# Mutating an antibody Fv against a DUF4258 protein

The target is a DUF4258 domain-containing protein from Phycisphaerae, possibly just one domain of it.

Target: MNTNATRAHSTIRRCIEAERFRLSEHFAKRMDDRGLFWADVLAAIDAPTRFEPDGFDAASRARWIVEGPCADGAPIGIVCAIGRDDAGELTVFVTLYWER

Starting Fv: VH: EVQLVESGPALVKPTQTLTLTCSFSGFSLSTDGVGVSWIRQPPGKALEWLALINYYDGKDYITYSSSLKTRLTISKDTSKSQVVLTMTNMDPVDTATYYCARTDLGTPGAGNLFDLWGRGTLVTVSS VL: QPVLTQPPSASGTPGQRVTISCSGSSSNIDYLPVSWYQQVPGTAPKLLIYGNSKRASGVPDRFSGSKSATSASLAISGLQSEDEADYYCAAFYAEGELSAVFGGGTKLTVL

Folding the sequences together gives this model.
């Protein structure tokens, strides 16, 4: 990973540890539809096989693609956005997809 | 069926205010991550982005080119499916073809892009 | 604020492969997805490539895009006379608020 990706990955992990994150309604529905739990999301974020920029959302938050294995090893993809509020950095989980 | 059409005056005198209208169909500016940009191109020169209006979660977001920010105003009229750009204090160097373009900020994995363009309207600034 | 630099011109003969570069003014291009636009003279631009390498609907597979840490590239294989046009790269960036920037454009001549 390059320097920008390493910084973004560290930011996402810090946001998770500090409970500074939100799941969009769409993301939560995708988890339910695929029988995924929060532990599956965490597994993919902790050991990403792909971590790439995805531009910005309409609220000017940097968007990132994270692909990695869920808890049982099956590959998933996650799209998240890194924003800020008065308390600091915030991660929004936008959608997820089944890789292959 | 999705289209955008620019309209406005072909000729403007220096110091006057330009008002351009982008009339669109086949999409909504009340859809998350969908926006409209204005982009201009002086004859024989490069494209220059001017302004963006887009929508997310009940709120509109507006941004302007930093160099032209004090001269630009963008707004939308959702009942008419229109976006309006106003540019004050026109000068001959502002002679250009002005385009409106649909801007996608809401397709995860696609980055950001201008996926559909109007035909453009030439505005000449001359005394 | 990023600056996207393109060569002002490029040329090729029918059937050849041509590449057009798009270089960032700093390492910030490595985290900004690039899109590419074709403008046939006298017409509006149209989207060719987005997300660095994805083709827009209806774009022939002889058009391809790639991105490295310091530059993006548009490649046209099997060059045809109708490919003679101006080509622009673009990126969105946020310095406080979301903005967009275009490269200076490349005039492609088919010899």
């Amino acid at each position: 990973m390059n320097t920008n990706a390493t910084r973004a990955h560290s930011t996402i992990r810090r946001c998770i540890e500090a409970e500074r994150f939100r799941l969009s309604e769409h993301f939560a529905k995708r988890m339910d539809d695929r029988g995924l739990f929060w532990a599956d999301v965490l597994a993919a974020i902790d050991a990403p096989t792909r971590f790439e920029p995805d531009g910005f959302d309409a609220a000017s938050r940097a968007r990132w693609i994270v692909e990695g294995p869920c808890a049982d090893g099956a590959p998933i993809g996650i799209v998240c956005a890194i924003g800020r509020d008065d308390a600091g950095e915030l991660t929004v989980f936008v959608t997820l997809y089944w890789e292959r | 069926e999705v289209q955008l059409v620019e309209s406005g005056p072909a000729l403007v005198k220096p110091t006057q205010t330009l008002t351009l209208t982008c009339s669109f169909s086949g999409f909504s500016l009340s859809t998350d991550g969908v926006g409209v940009s204005w982009i201009r191109q002086p004859p024989g020169k490069a494209l220059e982005w001017l302004a963006l209006i887009n929508y997310y979660d009940g709120k509109d977001y507006i941004t302007y080119s930093s160099s032209l920010k004090t001269r630009l105003t963008i707004s939308k009229d959702t009942s008419k499916s229109q976006v309006v750009l106003t540019m004050t204090n026109m000068d001959p160097v502002d002679t250009a073809t002005y385009y409106c373009a649909r801007t996608d900020l809401g397709t995860p994995g696609a980055g950001n892009l201008f996926d559909l363009w109007g035909r453009g309207t030439l505005v000449t600034v001359s005394s | 604020q990023p600056v996207l630099t393109q060569p002002p011109s490029a040329s090729g003969t029918p059937g050849q492969r041509v590449t057009i570069s798009c270089s960032g003014s700093s390492s910030n291009i490595d985290y900004l997805p690039v899109s590419w636009y074709q403008q046939v003279p006298g017409t509006a631009p149209k989207l060719l490539i987005y997300g660095n390498s994805k083709r827009a609907s209806g774009v022939p597979d002889r058009f391809s895009g790639s991105k490295s840490a310091t530059s993006a590239s548009l490649a046209i294989s099997g060059l045809q006379s109708e490919d003679e046009a101006d080509y622009y790269c673009a990126a969105f960036y946020a310095e406080g608020e979301l903005s967009a920037v275009f490269g200076g454009g490349t005039k492609l001549t088919v010899l």

Numbering runs sequentially along each chain. All structures and binding effects are computed; nothing is measured.

The starting Fv, our first working design, sits on the target strands flanking the Ala58–Ala59 loop. Heavy-chain CDR-H2 covers that loop, while the CDR-H3 backbone hydrogen-bonds to target Asp54 and Arg63. Light-chain CDR-L1 and CDR-L3 gather around target Phe56, with CDR-L1 also reaching Asn2 and Asn4.

## Light-chain p.Pro33Gly + p.Phe92Trp

Pro33 in CDR-L1 rests on target Asp54 and Gly55; Phe92 in CDR-L3 grazes target Phe56. For binding, the pair is predicted to be very harmful. No reliable pose emerges. Glycine may loosen the loop, and tryptophan may crowd it.

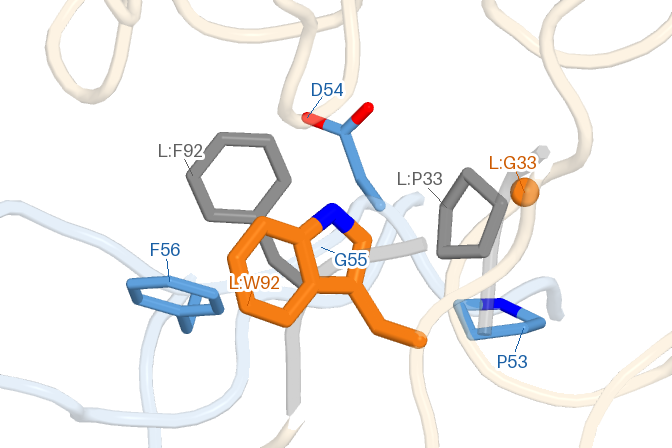
Light-chain p.Pro33Gly + p.Phe92Trp beside target Pro53–Phe56, with old side chains gray, new ones orange and target residues blue. Throughout, dashed lines are the polar contacts of just the one model drawn; the text goes by what most predictions agree on, which may be fewer bonds.

## Heavy-chain p.Tyr56Ile + p.Asn112Arg

Tyr56 in CDR-H2 contacts target Ala58 and hydrogen-bonds to Arg61. Asn112 in CDR-H3 touches target Gly55 and bonds to the Phe56 backbone. The computed verdict is strongly destabilizing for binding. Placement becomes uncertain. Isoleucine lacks tyrosine's hydroxyl, and arginine is probably too long to replace asparagine.

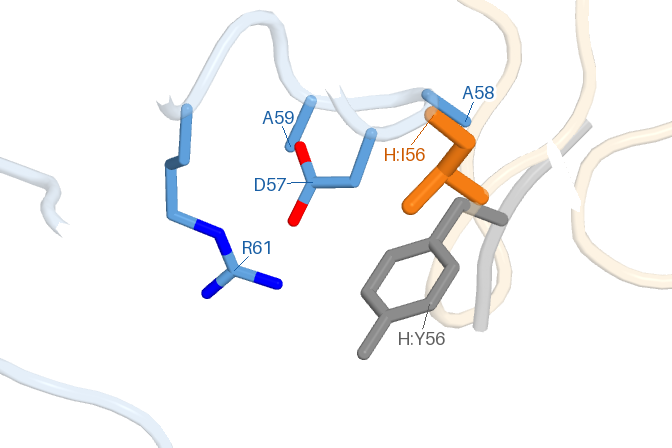
Heavy-chain p.Tyr56Ile, laid onto the earlier pose, near target Asp57–Ala59 and Arg61.

## Heavy-chain p.Asn112Ile + light-chain p.Tyr93Trp

Asn112 holds the target Phe56 backbone, while Tyr93 in CDR-L3 only brushes that residue. The predicted annotation is sharply affinity-reducing. The Fv finds no dependable pose, perhaps because isoleucine cannot supply the amide's hydrogen bond, though tryptophan's bulk could contribute.

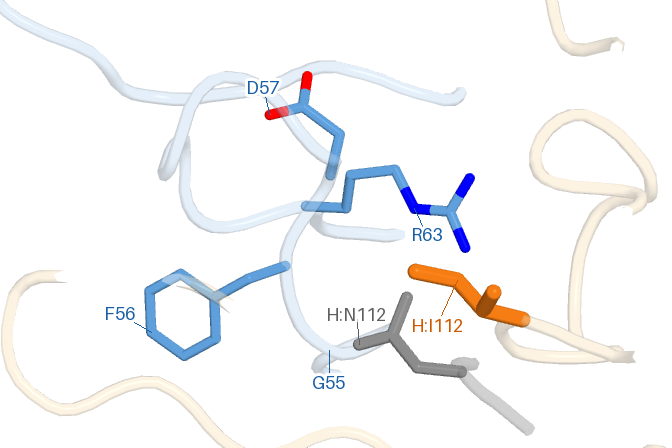
Heavy-chain p.Asn112Ile near target Gly55–Asp57 and Arg63.

## Heavy-chain p.Pro108Ile + p.Asn112Ile

Pro108 in CDR-H3 lies against target Val79 and Thr95, and Asn112 meets target Gly55 and Phe56. With both changed, binding drops steeply, per model. Docking is unresolved. Isoleucine keeps position 108 nonpolar, but the loop likely misses proline's rigidity, asparagine's bond, or both.

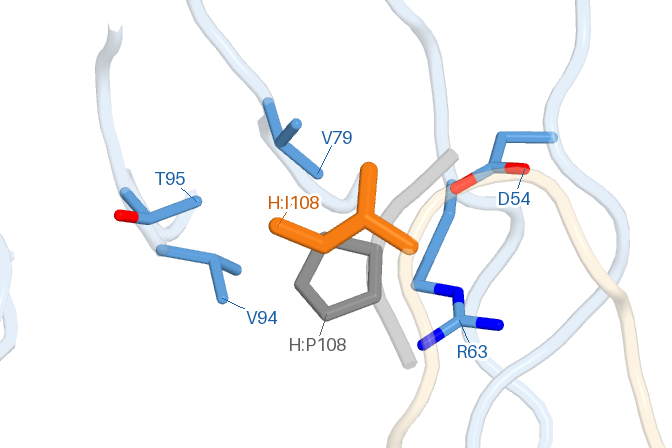
Heavy-chain p.Pro108Ile near target Arg63, Val79 and Thr95.

## Heavy-chain p.Pro108Asn + p.Gly111Asp

Pro108 covers target Val79 and Thr95; the Gly111 backbone bonds to target Asp54 and Arg63. This mutant should bind far less avidly than the working design. Its orientation is unclear. Asparagine may suit the partly nonpolar patch poorly, and aspartate may repel target Asp54.

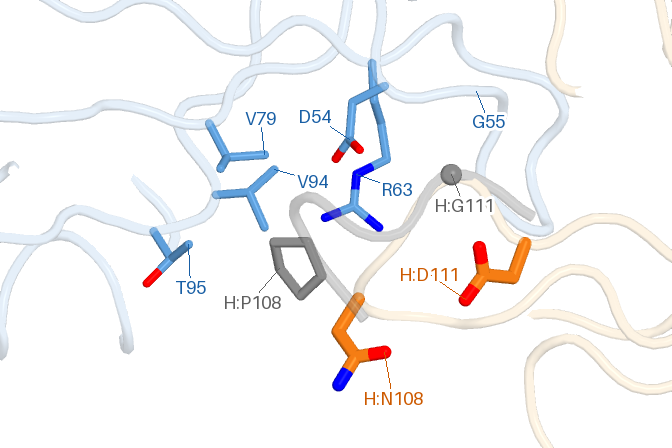
Heavy-chain p.Pro108Asn + p.Gly111Asp near target Asp54, Arg63, Val79 and Thr95.

## Heavy-chain p.Gly106Tyr + light-chain p.Leu98Met

Gly106 in CDR-H3 skims target Arg63. Leu98 in CDR-L3 packs against target Phe56 and bonds through its backbone to Ser60. The pair is predicted to benefit binding and becomes the working design.

Tyr106 hydrogen-bonds to target His26, and heavy-chain Pro108 gains target Tyr97. Met98 keeps leucine's contacts and adds packing on target Ser60, plausibly through its longer, flexible side chain. Either mutation could explain the gain.

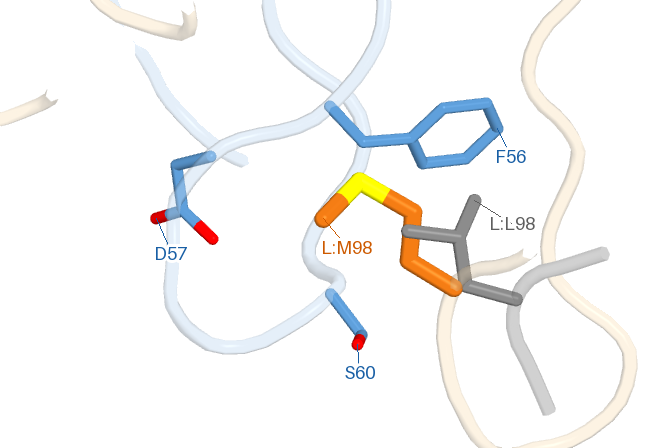
Light-chain p.Leu98Met beside target Phe56, Asp57 and Ser60.

## Heavy-chain p.Ala110Val + p.Asn112Gly

Ala110 in CDR-H3 makes a backbone bond to target Asp54; Asn112 engages target Gly55 and Phe56. The computed verdict is heavily destabilizing for binding. Val110 preserves its bond, but Gly112 has no lasting contact and heavy-chain Gly111 loses its bond to target Arg63. The asparagine may brace neighbouring residues too.

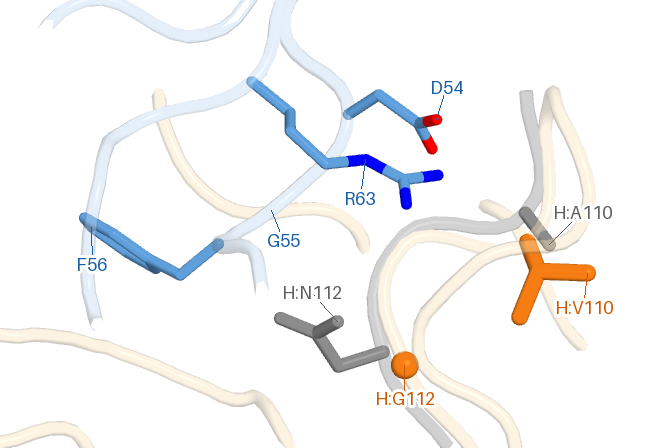
Heavy-chain p.Ala110Val + p.Asn112Gly beside target Asp54–Phe56 and Arg63.

## Heavy-chain p.Tyr106Asp + p.Thr107Tyr

Tyr106 bonds to target His26, while Thr107 now only grazes target Asp54 and Arg63. The predicted annotation is affinity-reducing. Asp106 and Tyr107 make only glancing contacts, although heavy-chain Leu105 picks up target Ala58. Aspartate seems too short to reach His26, but that bond's loss need not be the cause.

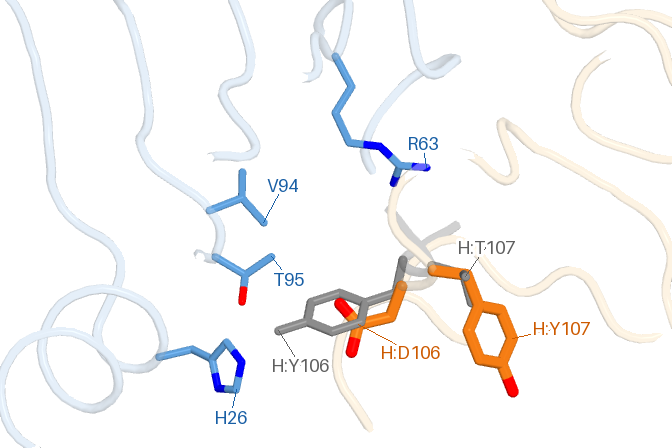
Heavy-chain p.Tyr106Asp + p.Thr107Tyr near target His26, Arg63, Val94 and Thr95.

## Heavy-chain p.Tyr106Gly + light-chain p.Tyr93His

Tyr106 reaches target His26; Tyr93 sits at the edge of target Phe56. With both replaced, binding rises greatly, per model. This becomes the working design, retaining light-chain Met98.

Gly106 and His93 hardly contact the target. Heavy-chain Leu105 gains packing on target Asp57 and Ala58, and heavy-chain Thr107 regains its backbone bond to target Arg63. Heavy-chain Pro108 leaves target Tyr97, and Met98 loses its bond to target Ser60. Glycine may let CDR-H3 settle, but the contacts reveal no clear role for histidine, and neither mutation is isolated.

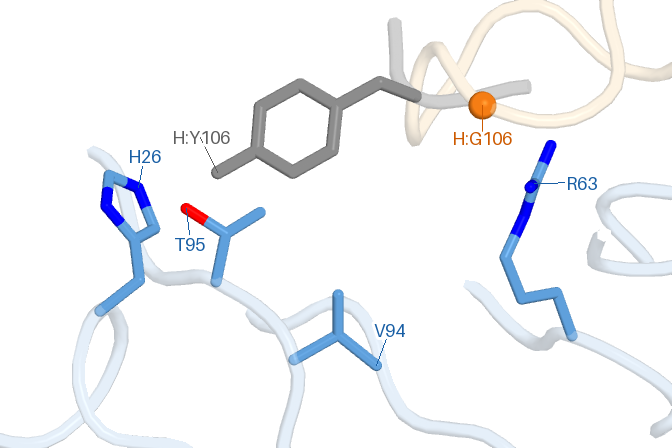
Heavy-chain p.Tyr106Gly near target His26, Arg63, Val94 and Thr95.

## Light-chain p.Pro33Glu + p.Met98Pro

Pro33 now spans target Pro53–Gly55, and Met98 lies on target Phe56 and Ser60. This mutant should bind much less avidly than the working design. No credible pose remains. Glutamate may repel target Asp54, while proline could distort CDR-L3.

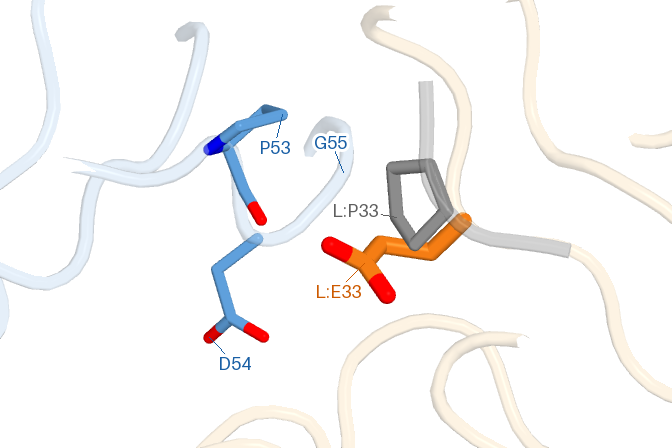
Light-chain p.Pro33Glu beside target Pro53–Gly55.

## Heavy-chain p.Leu105Trp + light-chain p.Leu32Trp

Leu105 in CDR-H3 contacts target Asp57 and Ala58, with a backbone bond to Arg63. Leu32 in CDR-L1 presses on target Phe56. For binding, the pair is predicted to be severely harmful. The complex is poorly defined, suggesting that at least one site cannot accommodate an indole ring.

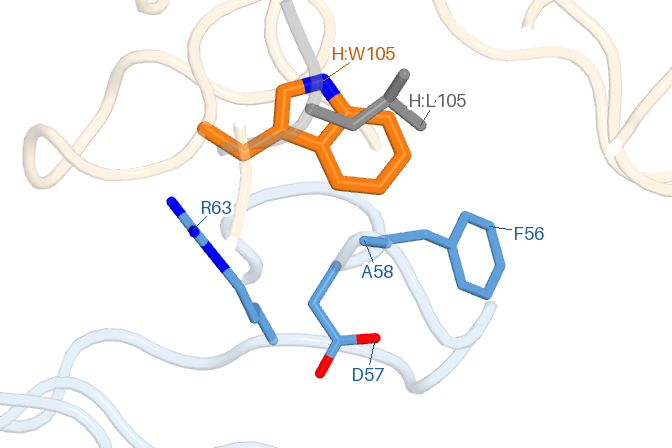
Heavy-chain p.Leu105Trp near target Phe56–Ala58 and Arg63.

## Heavy-chain p.Tyr56Arg + p.Gly111Gln

Tyr56 rests on target Ala58, and Gly111 bridges target Asp54 and Arg63. The computed verdict is strongly destabilizing for binding. The pose is indeterminate. Arginine may be repelled by target Arg61, and glutamine may obstruct the close backbone approach that glycine allows.

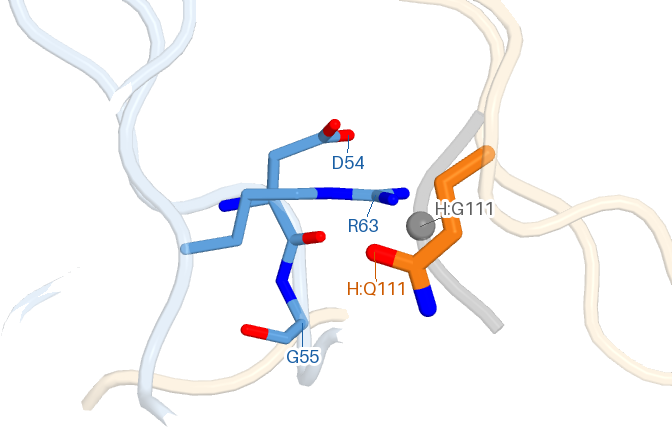
Heavy-chain p.Gly111Gln near target Asp54, Gly55 and Arg63.

## Heavy-chain p.Tyr56Asp + light-chain p.Pro33Glu

Tyr56 covers target Ala58; Pro33 covers target Pro53–Gly55. The predicted annotation is greatly affinity-reducing. Heavy-chain Asp56 still contacts Ala58, but Glu33 only skims its patch. Light-chain Leu32 loses target Phe56, and heavy-chain Leu105 and Thr107 lose their hold on target Ala58 and Arg63, respectively, despite new CDR-H3 packing elsewhere. Added negative charge probably suits this acidic strand poorly.

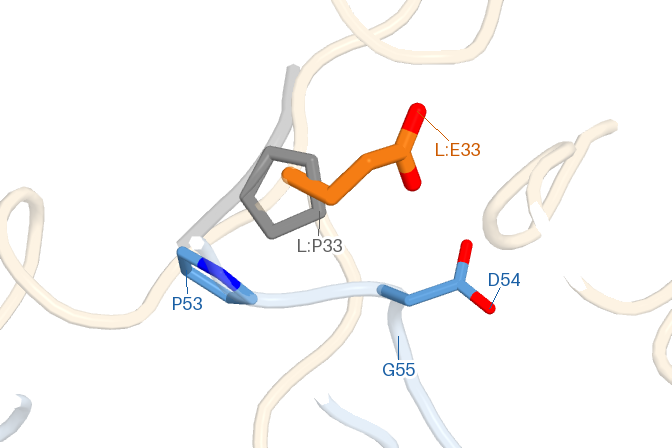
Light-chain p.Pro33Glu against target Pro53, Asp54 and Gly55.

## Heavy-chain p.Pro108Ser + light-chain p.Pro33Ile

Pro108 meets target Val79 and Thr95, while Pro33 meets target Pro53–Gly55. With both exchanged, binding falls sharply, per model. No trustworthy placement results. Proline's compact, backbone-constraining ring may matter more than hydrophobicity alone.

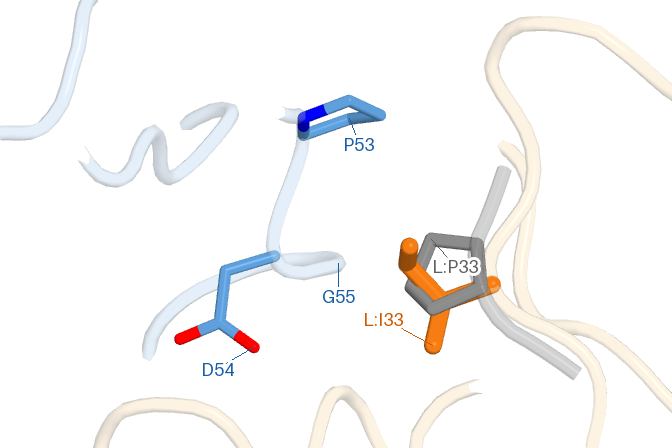
Light-chain p.Pro33Ile near target Pro53–Gly55.

## Light-chain p.Pro33Ser + p.Met98Phe

Pro33 lies along target Pro53–Gly55, and Met98 touches target Phe56 and Ser60. This mutant should bind far less avidly than the working design. Phe98 keeps methionine's contacts, but Ser33 retains only target Asp54. Light-chain Ser27 and Tyr31 lose target Asn4 and Pro53, respectively, and heavy-chain Leu105 loses target Ala58. Contacts form elsewhere, yet the pattern suggests a displaced CDR-L1.

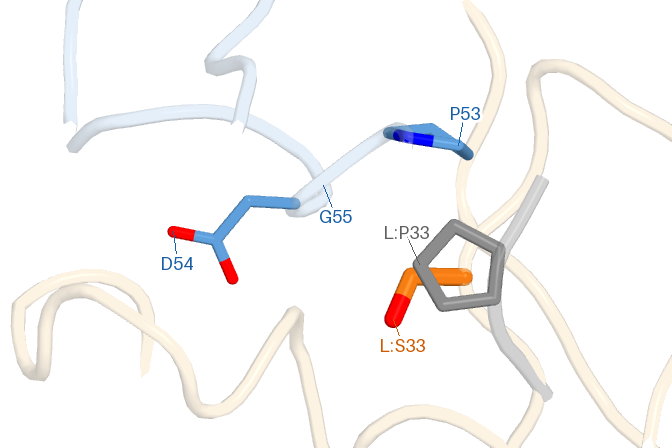
Light-chain p.Pro33Ser beside target Pro53–Gly55.

## Heavy-chain p.Gly109Asp + p.Gly111Glu

Both CDR-H3 glycines bond through their backbones to target Asp54, and Gly111 also holds target Arg63. The pair is predicted to harm binding greatly. Docking becomes unreliable, probably because the new carboxylates crowd the loop and repel Asp54.

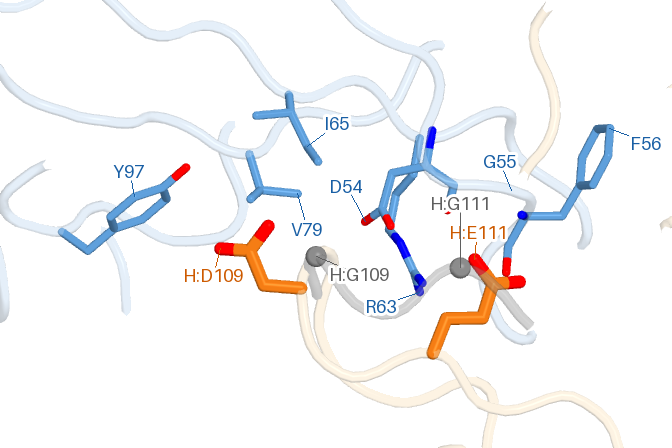
Heavy-chain p.Gly109Asp + p.Gly111Glu, laid onto the earlier pose, near target Asp54, Arg63 and Val79.

## Heavy-chain p.Asn54Glu + p.Tyr55Asp

In CDR-H2, Asn54 packs against target Ala58, which Tyr55 merely brushes. The computed verdict is severely destabilizing for binding. No convincing pose appears. The acids may fit poorly against alanine's methyl group and beside target Asp57.

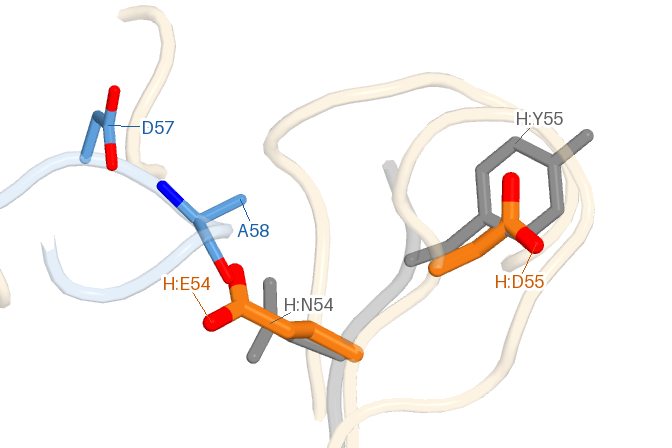
Heavy-chain p.Asn54Glu + p.Tyr55Asp, laid onto the earlier pose, near target Asp57 and Ala58.

## The final design

The best design carries light-chain p.Tyr93His + p.Leu98Met with the original heavy chain. It is predicted to bind far better than the start, through a confidently modelled interface.

Final Fv: VH: EVQLVESGPALVKPTQTLTLTCSFSGFSLSTDGVGVSWIRQPPGKALEWLALINYYDGKDYITYSSSLKTRLTISKDTSKSQVVLTMTNMDPVDTATYYCARTDLGTPGAGNLFDLWGRGTLVTVSS VL: QPVLTQPPSASGTPGQRVTISCSGSSSNIDYLPVSWYQQVPGTAPKLLIYGNSKRASGVPDRFSGSKSATSASLAISGLQSEDEADYYCAAFHAEGEMSAVFGGGTKLTVL

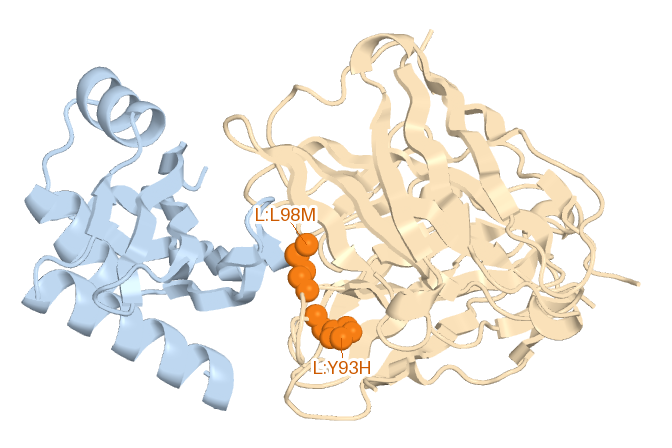
The final complex, with the target pale blue, the Fv pale orange and side chains differing from the start as orange spheres.

## What this target wants

Because mutations come in pairs, single-position preferences are inferences. The predictions favor a compact CDR-H3 that offers its backbone to target Asp54 and Arg63, through heavy-chain Leu105, Thr107 and Gly109–Ala110–Gly111. They also favor heavy-chain Pro108 against target Val79 and Thr95, and the Asn112 amide at the target Phe56 backbone.

Target Phe56 suits nonpolar neighbours: light-chain Leu32, Phe92, Ala94 and Met98, with His93 at the margin. Light-chain Pro33 and Tyr31 cover the strand around target Pro53, and uncharged heavy-chain Asn54, Tyr56 and Tyr61 cover the target's alanine loop.

The predictions argue against acids near target Asp54 and Asp57, tryptophan in the tested sites, side chains on heavy-chain Gly109 or Gly111, and replacing heavy-chain Asn112 or either interface proline.